# Side-chain preferences of an antibody Fv against an Alcaligenaceae thioesterase

The site on this Alcaligenaceae thioesterase posed a problem of mixed chemistry. Built largely from loops, it set acidic and basic side chains among exposed backbone groups and small nonpolar patches. A binder had to cover the nonpolar surface while compensating polar groups for the water they lost.

Target sequence: MSNHDIPSGFRLLNRNSPFSDLTGPYFEQVDENGKHTVLGIRLTHEHLNKIGVAHGGTMMTIADNAFGDAILAHYDHPVAFVTVTLNSEFMSPAKAGDWVEARVKIHRAGKRMIFASCALTVEGKNVFNASGVFSLIEKRQA

Starting Fv sequences: VH: QVQLVQSGAEVKKPGASVKVSCKASGYTFQLHEIHWVRQAPGQGLEWMGYIRALNNRIKYNEKFKGKATMTSDTSASTAYMELSSLRSDDTAVYYCARLSLSSPSFAYWGQGTTVTVSS VL: DIVMTQSPSTLSASVGDRVTITCKASQSIYIWLAWYQQKPGKAPKLLISDASKLQSGVPSRFSGSGSGTEFTLTISSLQPDDFATYFCQQSFSSPWTFGQGTKLEIK

Residues were numbered sequentially along each chain, not by an antibody convention, and Fv residues are labelled heavy or light. Each round mutated the working design, meaning the best variant up to that point. All structures and effects on binding came from computation, not experiment.

## 1. Heavy R52L

Heavy R52 in CDR-H2, which lightly touched target D21, G24 and P25, was replaced by leucine. The variant ranked far worse and was set aside. It could not be placed reliably on the target, so no contacts explained the loss. The arginine's charge may have mattered beside an acidic surface.

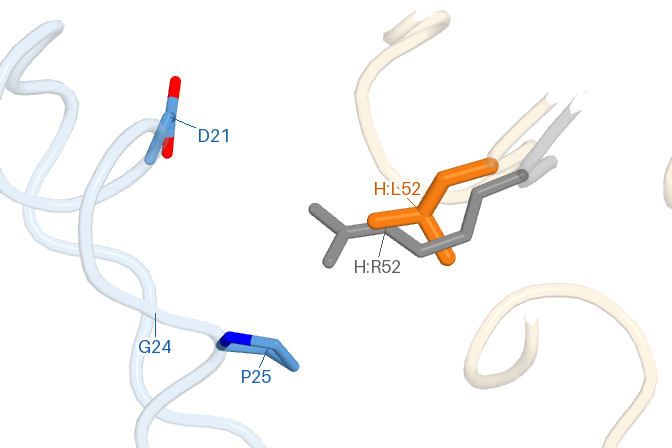
Heavy R52L is shown with target D21, G24 and P25, with the old side chain gray, the new one orange and target residues blue. Here and below, any dashes link polar atoms that lie close in one sampled model; the description keeps to bonds found in a majority of the models.

## 2. Light I31K

Lysine replaced light I31, a CDR-L1 residue that grazed target I51. The mutation was predicted to be tolerated, with about the same rank, and was not adopted. The lysine only brushed target I51 and G52, suggesting a peripheral position that accepted either a nonpolar or a charged group.

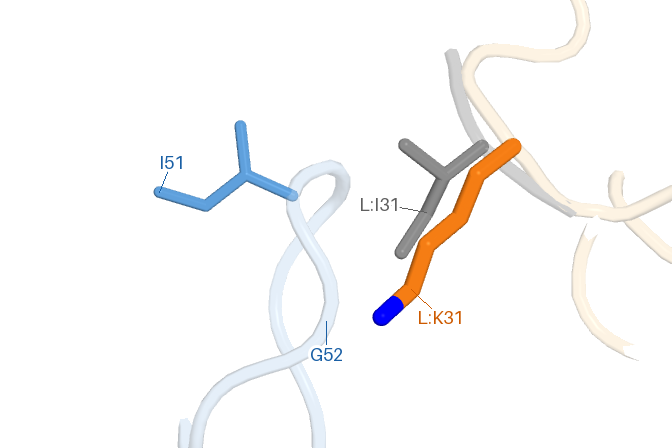
Light I31K is shown beside target I51 and G52.

## 3. Heavy R52Y + light Y30K

Heavy R52, at the edge of target D21, G24 and P25, became tyrosine, while light Y30, which hydrogen-bonded to and rested against target K50, became lysine. The predicted effect was strongly negative, and neither mutation was kept. No dependable model of the complex emerged. Loss of the arginine, as in round 1, or repulsion from target K50 could have contributed, but their effects could not be separated.

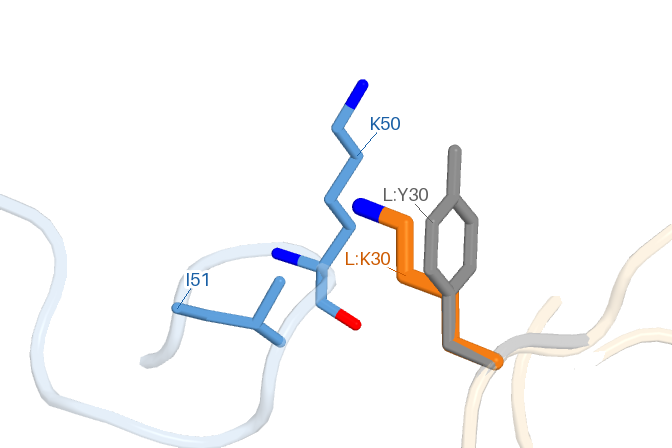
Light Y30K is shown near target K50 and I51, with the variant superimposed on the earlier design's pose.

## 4. Heavy H32L

In CDR-H1, heavy H32 lay against target D5 and hydrogen-bonded to it. Its mutation to leucine was predicted to be severely damaging, so histidine stayed. The variant's binding geometry was uncertain, but leucine cannot donate a side-chain hydrogen bond and probably made a poor neighbour for the carboxylate.

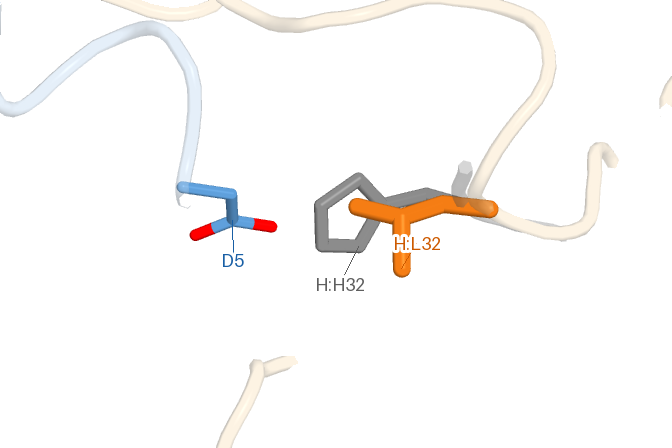
Heavy H32L is shown with target D5.

## 5. Heavy N56R

Arginine was introduced at heavy N56, a CDR-H2 position without persistent target contact. The rank was essentially unchanged, and the working design kept asparagine. The arginine also found no lasting partner, which suggested that extra positive charge in this loop was not useful in itself.

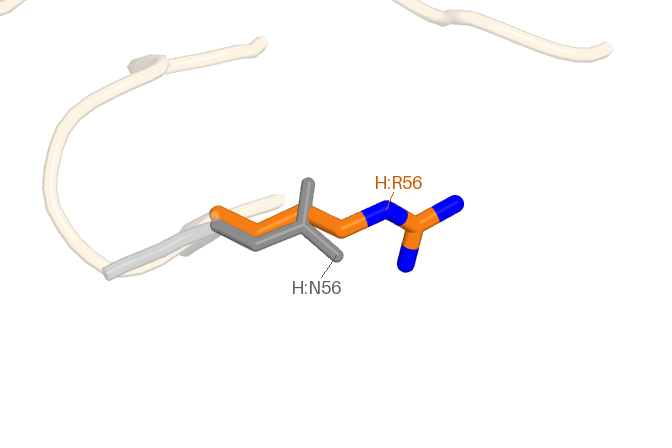
Heavy N56R is shown with no target residue near enough to be drawn.

## 6. Heavy S102R

Heavy S102 in CDR-H3, which just reached target A96 and G97, was changed to arginine. This variant ranked better and became the working design. The arginine formed a salt bridge with target D98, hydrogen-bonded to the backbone of target A96 and lay across target G97. Elsewhere, light W32 gained packing against target K50. The benefit probably came from a side chain long enough to span the loop and deliver a positive charge to the aspartate.

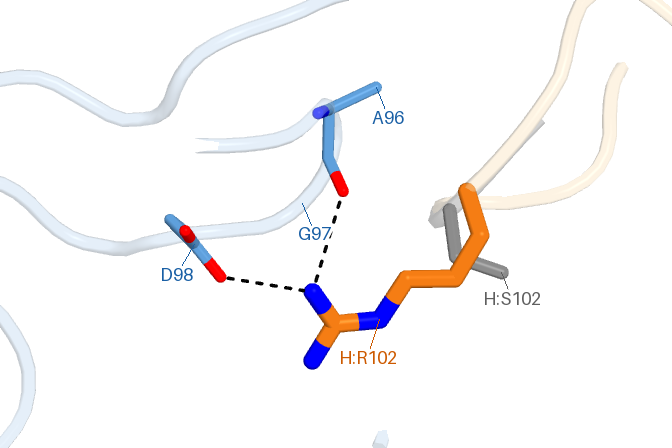
Heavy S102R is shown with target A96, G97 and D98.

## 7. Heavy L54V

Heavy L54 in CDR-H2, which sat against target P25, was shortened to valine. The predicted effect was negative, and leucine was retained. Valine contacted target L12 and P25, and polar contacts appeared from heavy Y50 and R52 to target E46 and from heavy N55 to the backbone of target D21. These apparent gains did not explain the poorer rank.

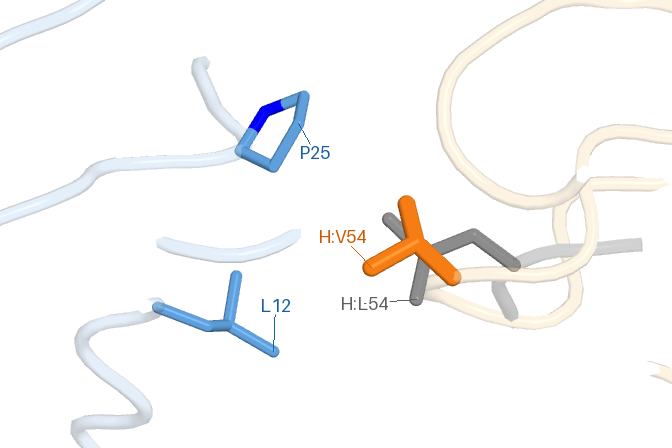
Heavy L54V is shown beside target L12 and P25.

## 8. Heavy R102A

Alanine replaced heavy R102, which engaged target A96, G97 and D98. The variant ranked worse and was dropped. Alanine only skimmed target A96, while target K50 lost its packing with light F92 and gained a hydrogen bond to light Y30. Like the original serine, alanine seemed to lack the necessary reach and charge.

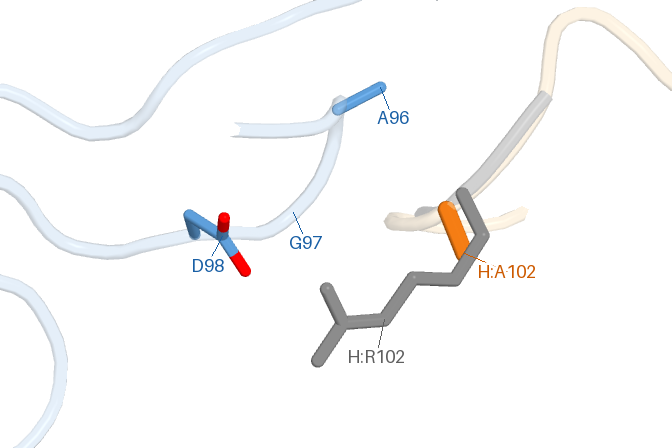
Heavy R102A is shown with target A96, G97 and D98.

## 9. Heavy R102I

Heavy R102, spanning target A96 and G97 to pair with target D98, was next mutated to isoleucine. This was predicted to be damaging, and arginine remained. Isoleucine packed against target A96 but made no polar contacts, and heavy L99 lost contact with target H45. Nonpolar bulk was apparently no substitute for the guanidinium group.

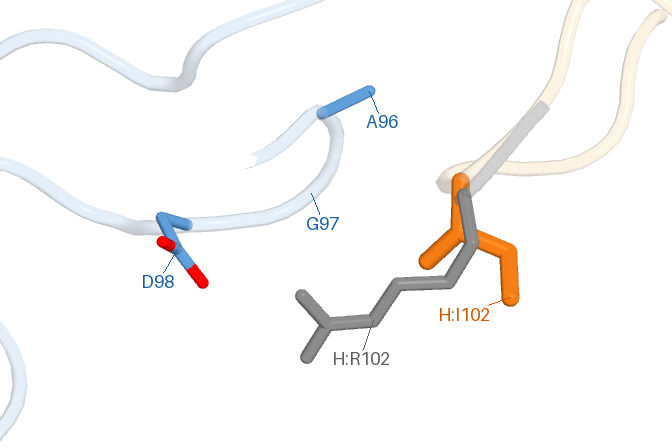
Heavy R102I is shown beside target A96, G97 and D98.

## 10. Heavy G26T

Threonine took the place of heavy G26, a CDR-H1 residue in marginal contact with target S2 and H4. The variant ranked worse and was not carried forward. Threonine made no stable target contact, although heavy Y50 gained a hydrogen bond to target E46. The contacts offered little explanation; a branched residue may have disfavoured a loop conformation open to glycine.

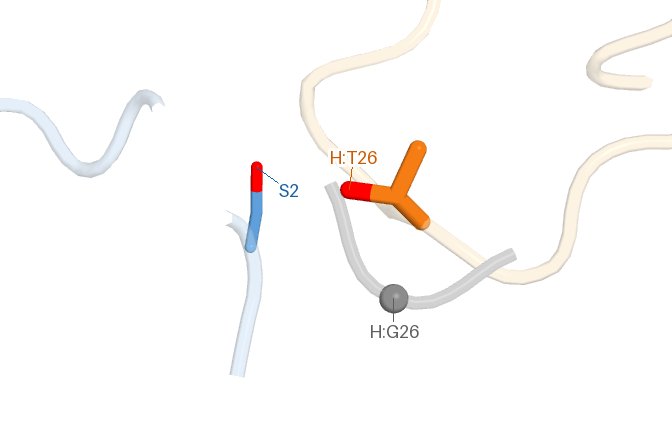
Heavy G26T is shown near target S2.

## 11. Heavy R102N

Heavy R102, the partner of target A96, G97 and D98, was exchanged for asparagine. The predicted effect was negative, leaving the working design unchanged. Asparagine grazed target A96 and G97 and did not engage target D98. Together with serine, alanine and isoleucine, this suggested that the position needed length and positive charge, although those properties were not tested separately.

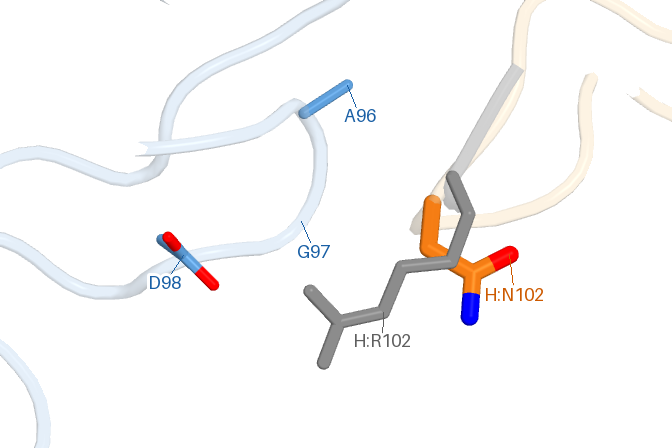
Heavy R102N is shown with target A96, G97 and D98.

## 12. Heavy N55Y

Heavy N55 in CDR-H2, which rested on target D21, was mutated to tyrosine. The mutation was predicted to be advantageous and joined heavy S102R in the working design. Tyrosine kept the contact with target D21, extended over target P25 and hydrogen-bonded to target N14. Aromatic rings often pack well against proline, which plausibly accounted for part of the gain.

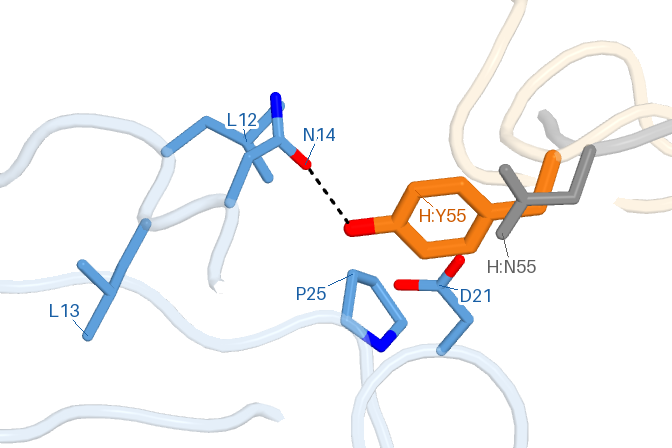
Heavy N55Y is shown among target L12, L13, N14, D21 and P25.

## 13. Heavy S100A + heavy P104A

Alanine replaced two CDR-H3 residues: heavy S100, which had no consistent target contact, and heavy P104, which leaned on target H45. The pair ranked better, and both mutations entered the working design. Heavy A100 remained out of contact, and heavy A104 still met target H45. Heavy E33 now packed against and hydrogen-bonded to that histidine, and heavy Y50 bonded to target E46, while heavy L101 lost its backbone hydrogen bond with target G97. The loop may have settled differently around the histidine, but neither mutation could be credited alone.

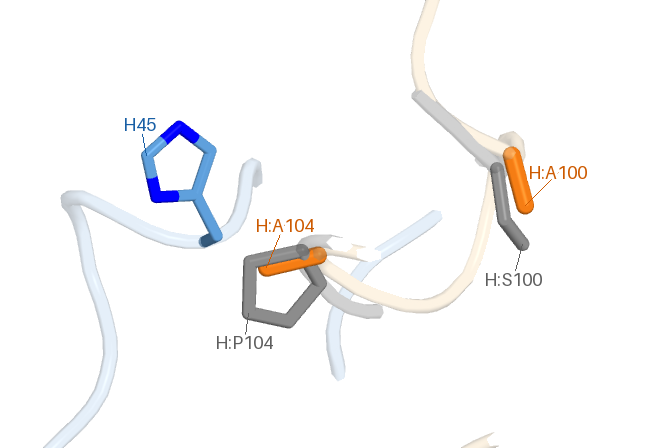
Heavy S100A + heavy P104A are shown with target H45.

## 14. Heavy Y55H

Histidine was substituted for heavy Y55, which at this stage covered target D21 and P25 without the hydrogen bond to target N14. The mutation was predicted to be damaging and was discarded. Histidine, like the earlier asparagine, packed only against target D21. This supported the inference that tyrosine's advantage lay in reaching the proline.

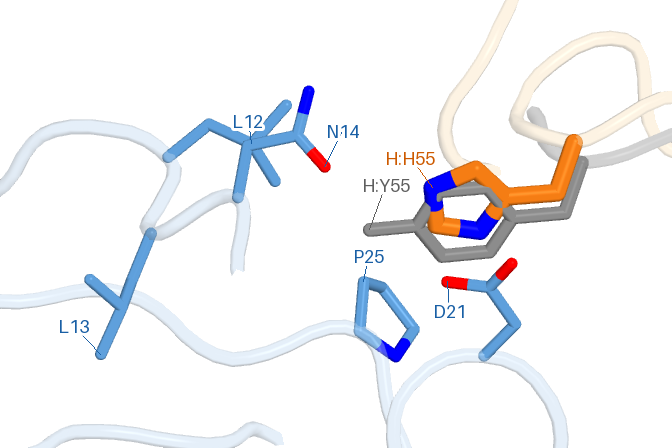
Heavy Y55H is shown among target L12, L13, N14, D21 and P25.

## 15. Heavy R57H

Heavy R57 in CDR-H2 formed a salt bridge with target E46 and hydrogen bonds to the backbone of target D21 and L22. With histidine in its place, the variant ranked far worse, so arginine was kept. Histidine made only glancing contact with target D21 and L22, and the salt bridge vanished. Being shorter and mostly uncharged, it probably could not link these two helical segments of the target.

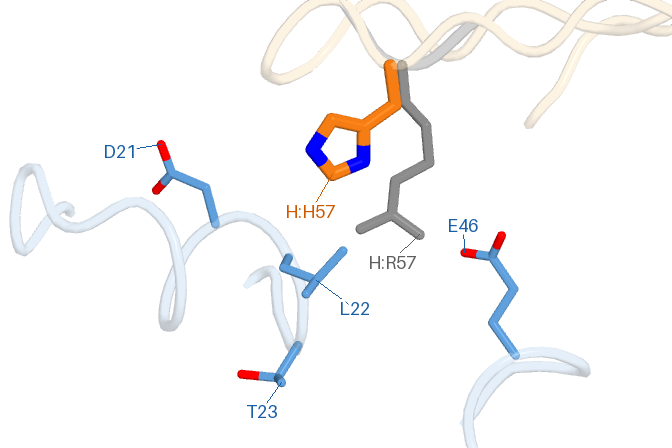
Heavy R57H is shown with target D21, L22, T23 and E46.

## 16. Light Y30L

Light Y30 in CDR-L1, then lying against target K50 and I51, became leucine. The predicted effect was negative, and tyrosine stayed. Leucine retained only the contact with target K50, against which light W32 now also packed. Further away, heavy H32 lost packing with target D5, as did heavy R102 with target A96. The broader ring likely covered this target loop more fully.

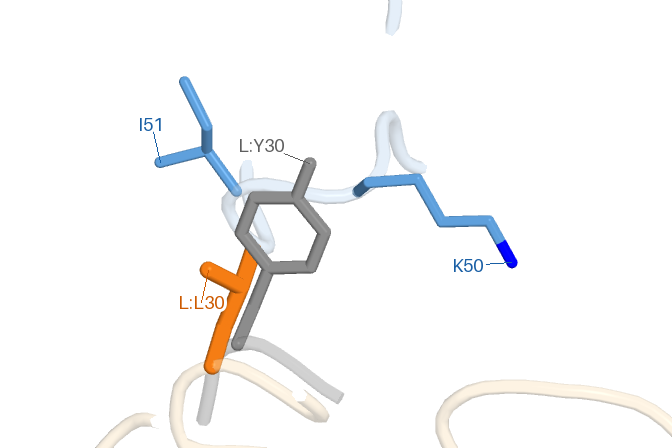
Light Y30L is shown beside target K50 and I51.

## 17. Heavy Y27V + light F92G

Valine replaced heavy Y27 in CDR-H1, which brushed target D5, and glycine replaced light F92 in CDR-L3, which pressed against target K50. The combination was predicted to be highly damaging and was rejected. Valine still brushed target D5, whereas glycine had no sustained contact. Heavy T28 lost its packing and backbone hydrogen bond with target D5, and heavy R102 its packing with target A96, although light W32 gained contact with target I51. Uncovering the lysine, disturbing CDR-H1, or both could have been responsible.

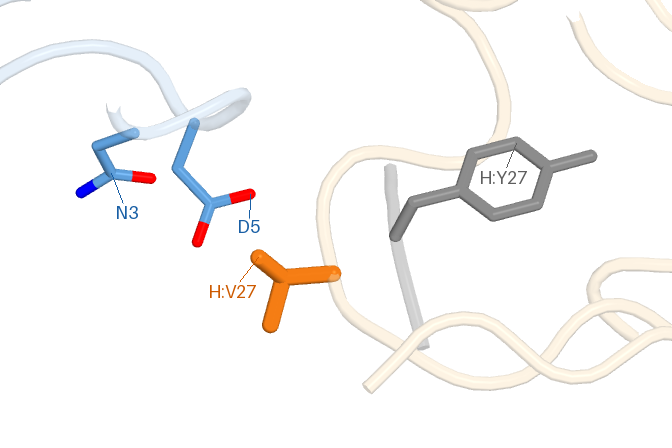
Heavy Y27V is shown near target N3 and D5.

## The resulting design and the target's preferences

The best design overall was that of round 13, which carried heavy N55Y + S100A + S102R + P104A. It ranked far better than the start, and its interface was modelled with confidence.

Final Fv sequences: VH: QVQLVQSGAEVKKPGASVKVSCKASGYTFQLHEIHWVRQAPGQGLEWMGYIRALYNRIKYNEKFKGKATMTSDTSASTAYMELSSLRSDDTAVYYCARLALRSASFAYWGQGTTVTVSS VL: DIVMTQSPSTLSASVGDRVTITCKASQSIYIWLAWYQQKPGKAPKLLISDASKLQSGVPSRFSGSGSGTEFTLTISSLQPDDFATYFCQQSFSSPWTFGQGTKLEIK

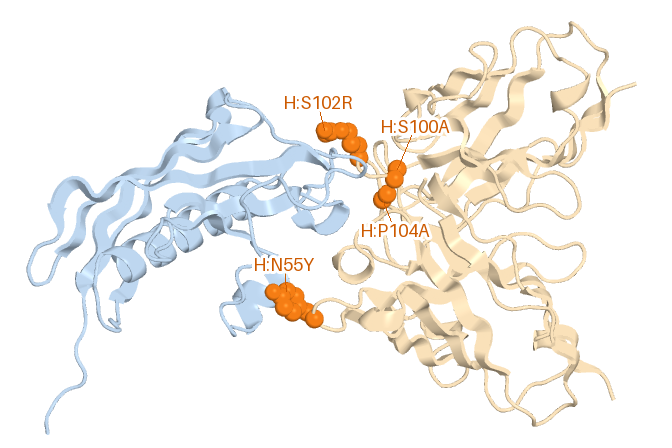
The whole final complex is shown with the target pale blue, the binder pale orange and side chains that differ from the start as orange spheres.

The predictions favoured arginine where it could reach both a carboxylate and the target backbone: heavy R57 at target E46, D21 and L22, and heavy R102 at target D98 and A96. They also favoured tyrosines for broad coverage, with heavy Y55 over target D21 and P25 and light Y30 over target K50 and I51. Target D5 was best served by hydrogen-bonding partners, supplied by heavy H32 and T28.

Alanines at heavy positions 100 and 104 were favoured as a pair, in a model where heavy E33, L99 and A104 and light W96 surrounded target H45. Light W32 and F92 added aromatic packing at target L48 and K50, although neither was tested alone.

The predictions argued against shortening the bridging arginines, shrinking the contacting tyrosines or putting leucine in place of heavy H32. They also favoured keeping heavy G26, R52 and L54, whose value the contacts did not reveal. Positive charge added without a partner, at light position 31 or heavy position 56, brought no predicted benefit.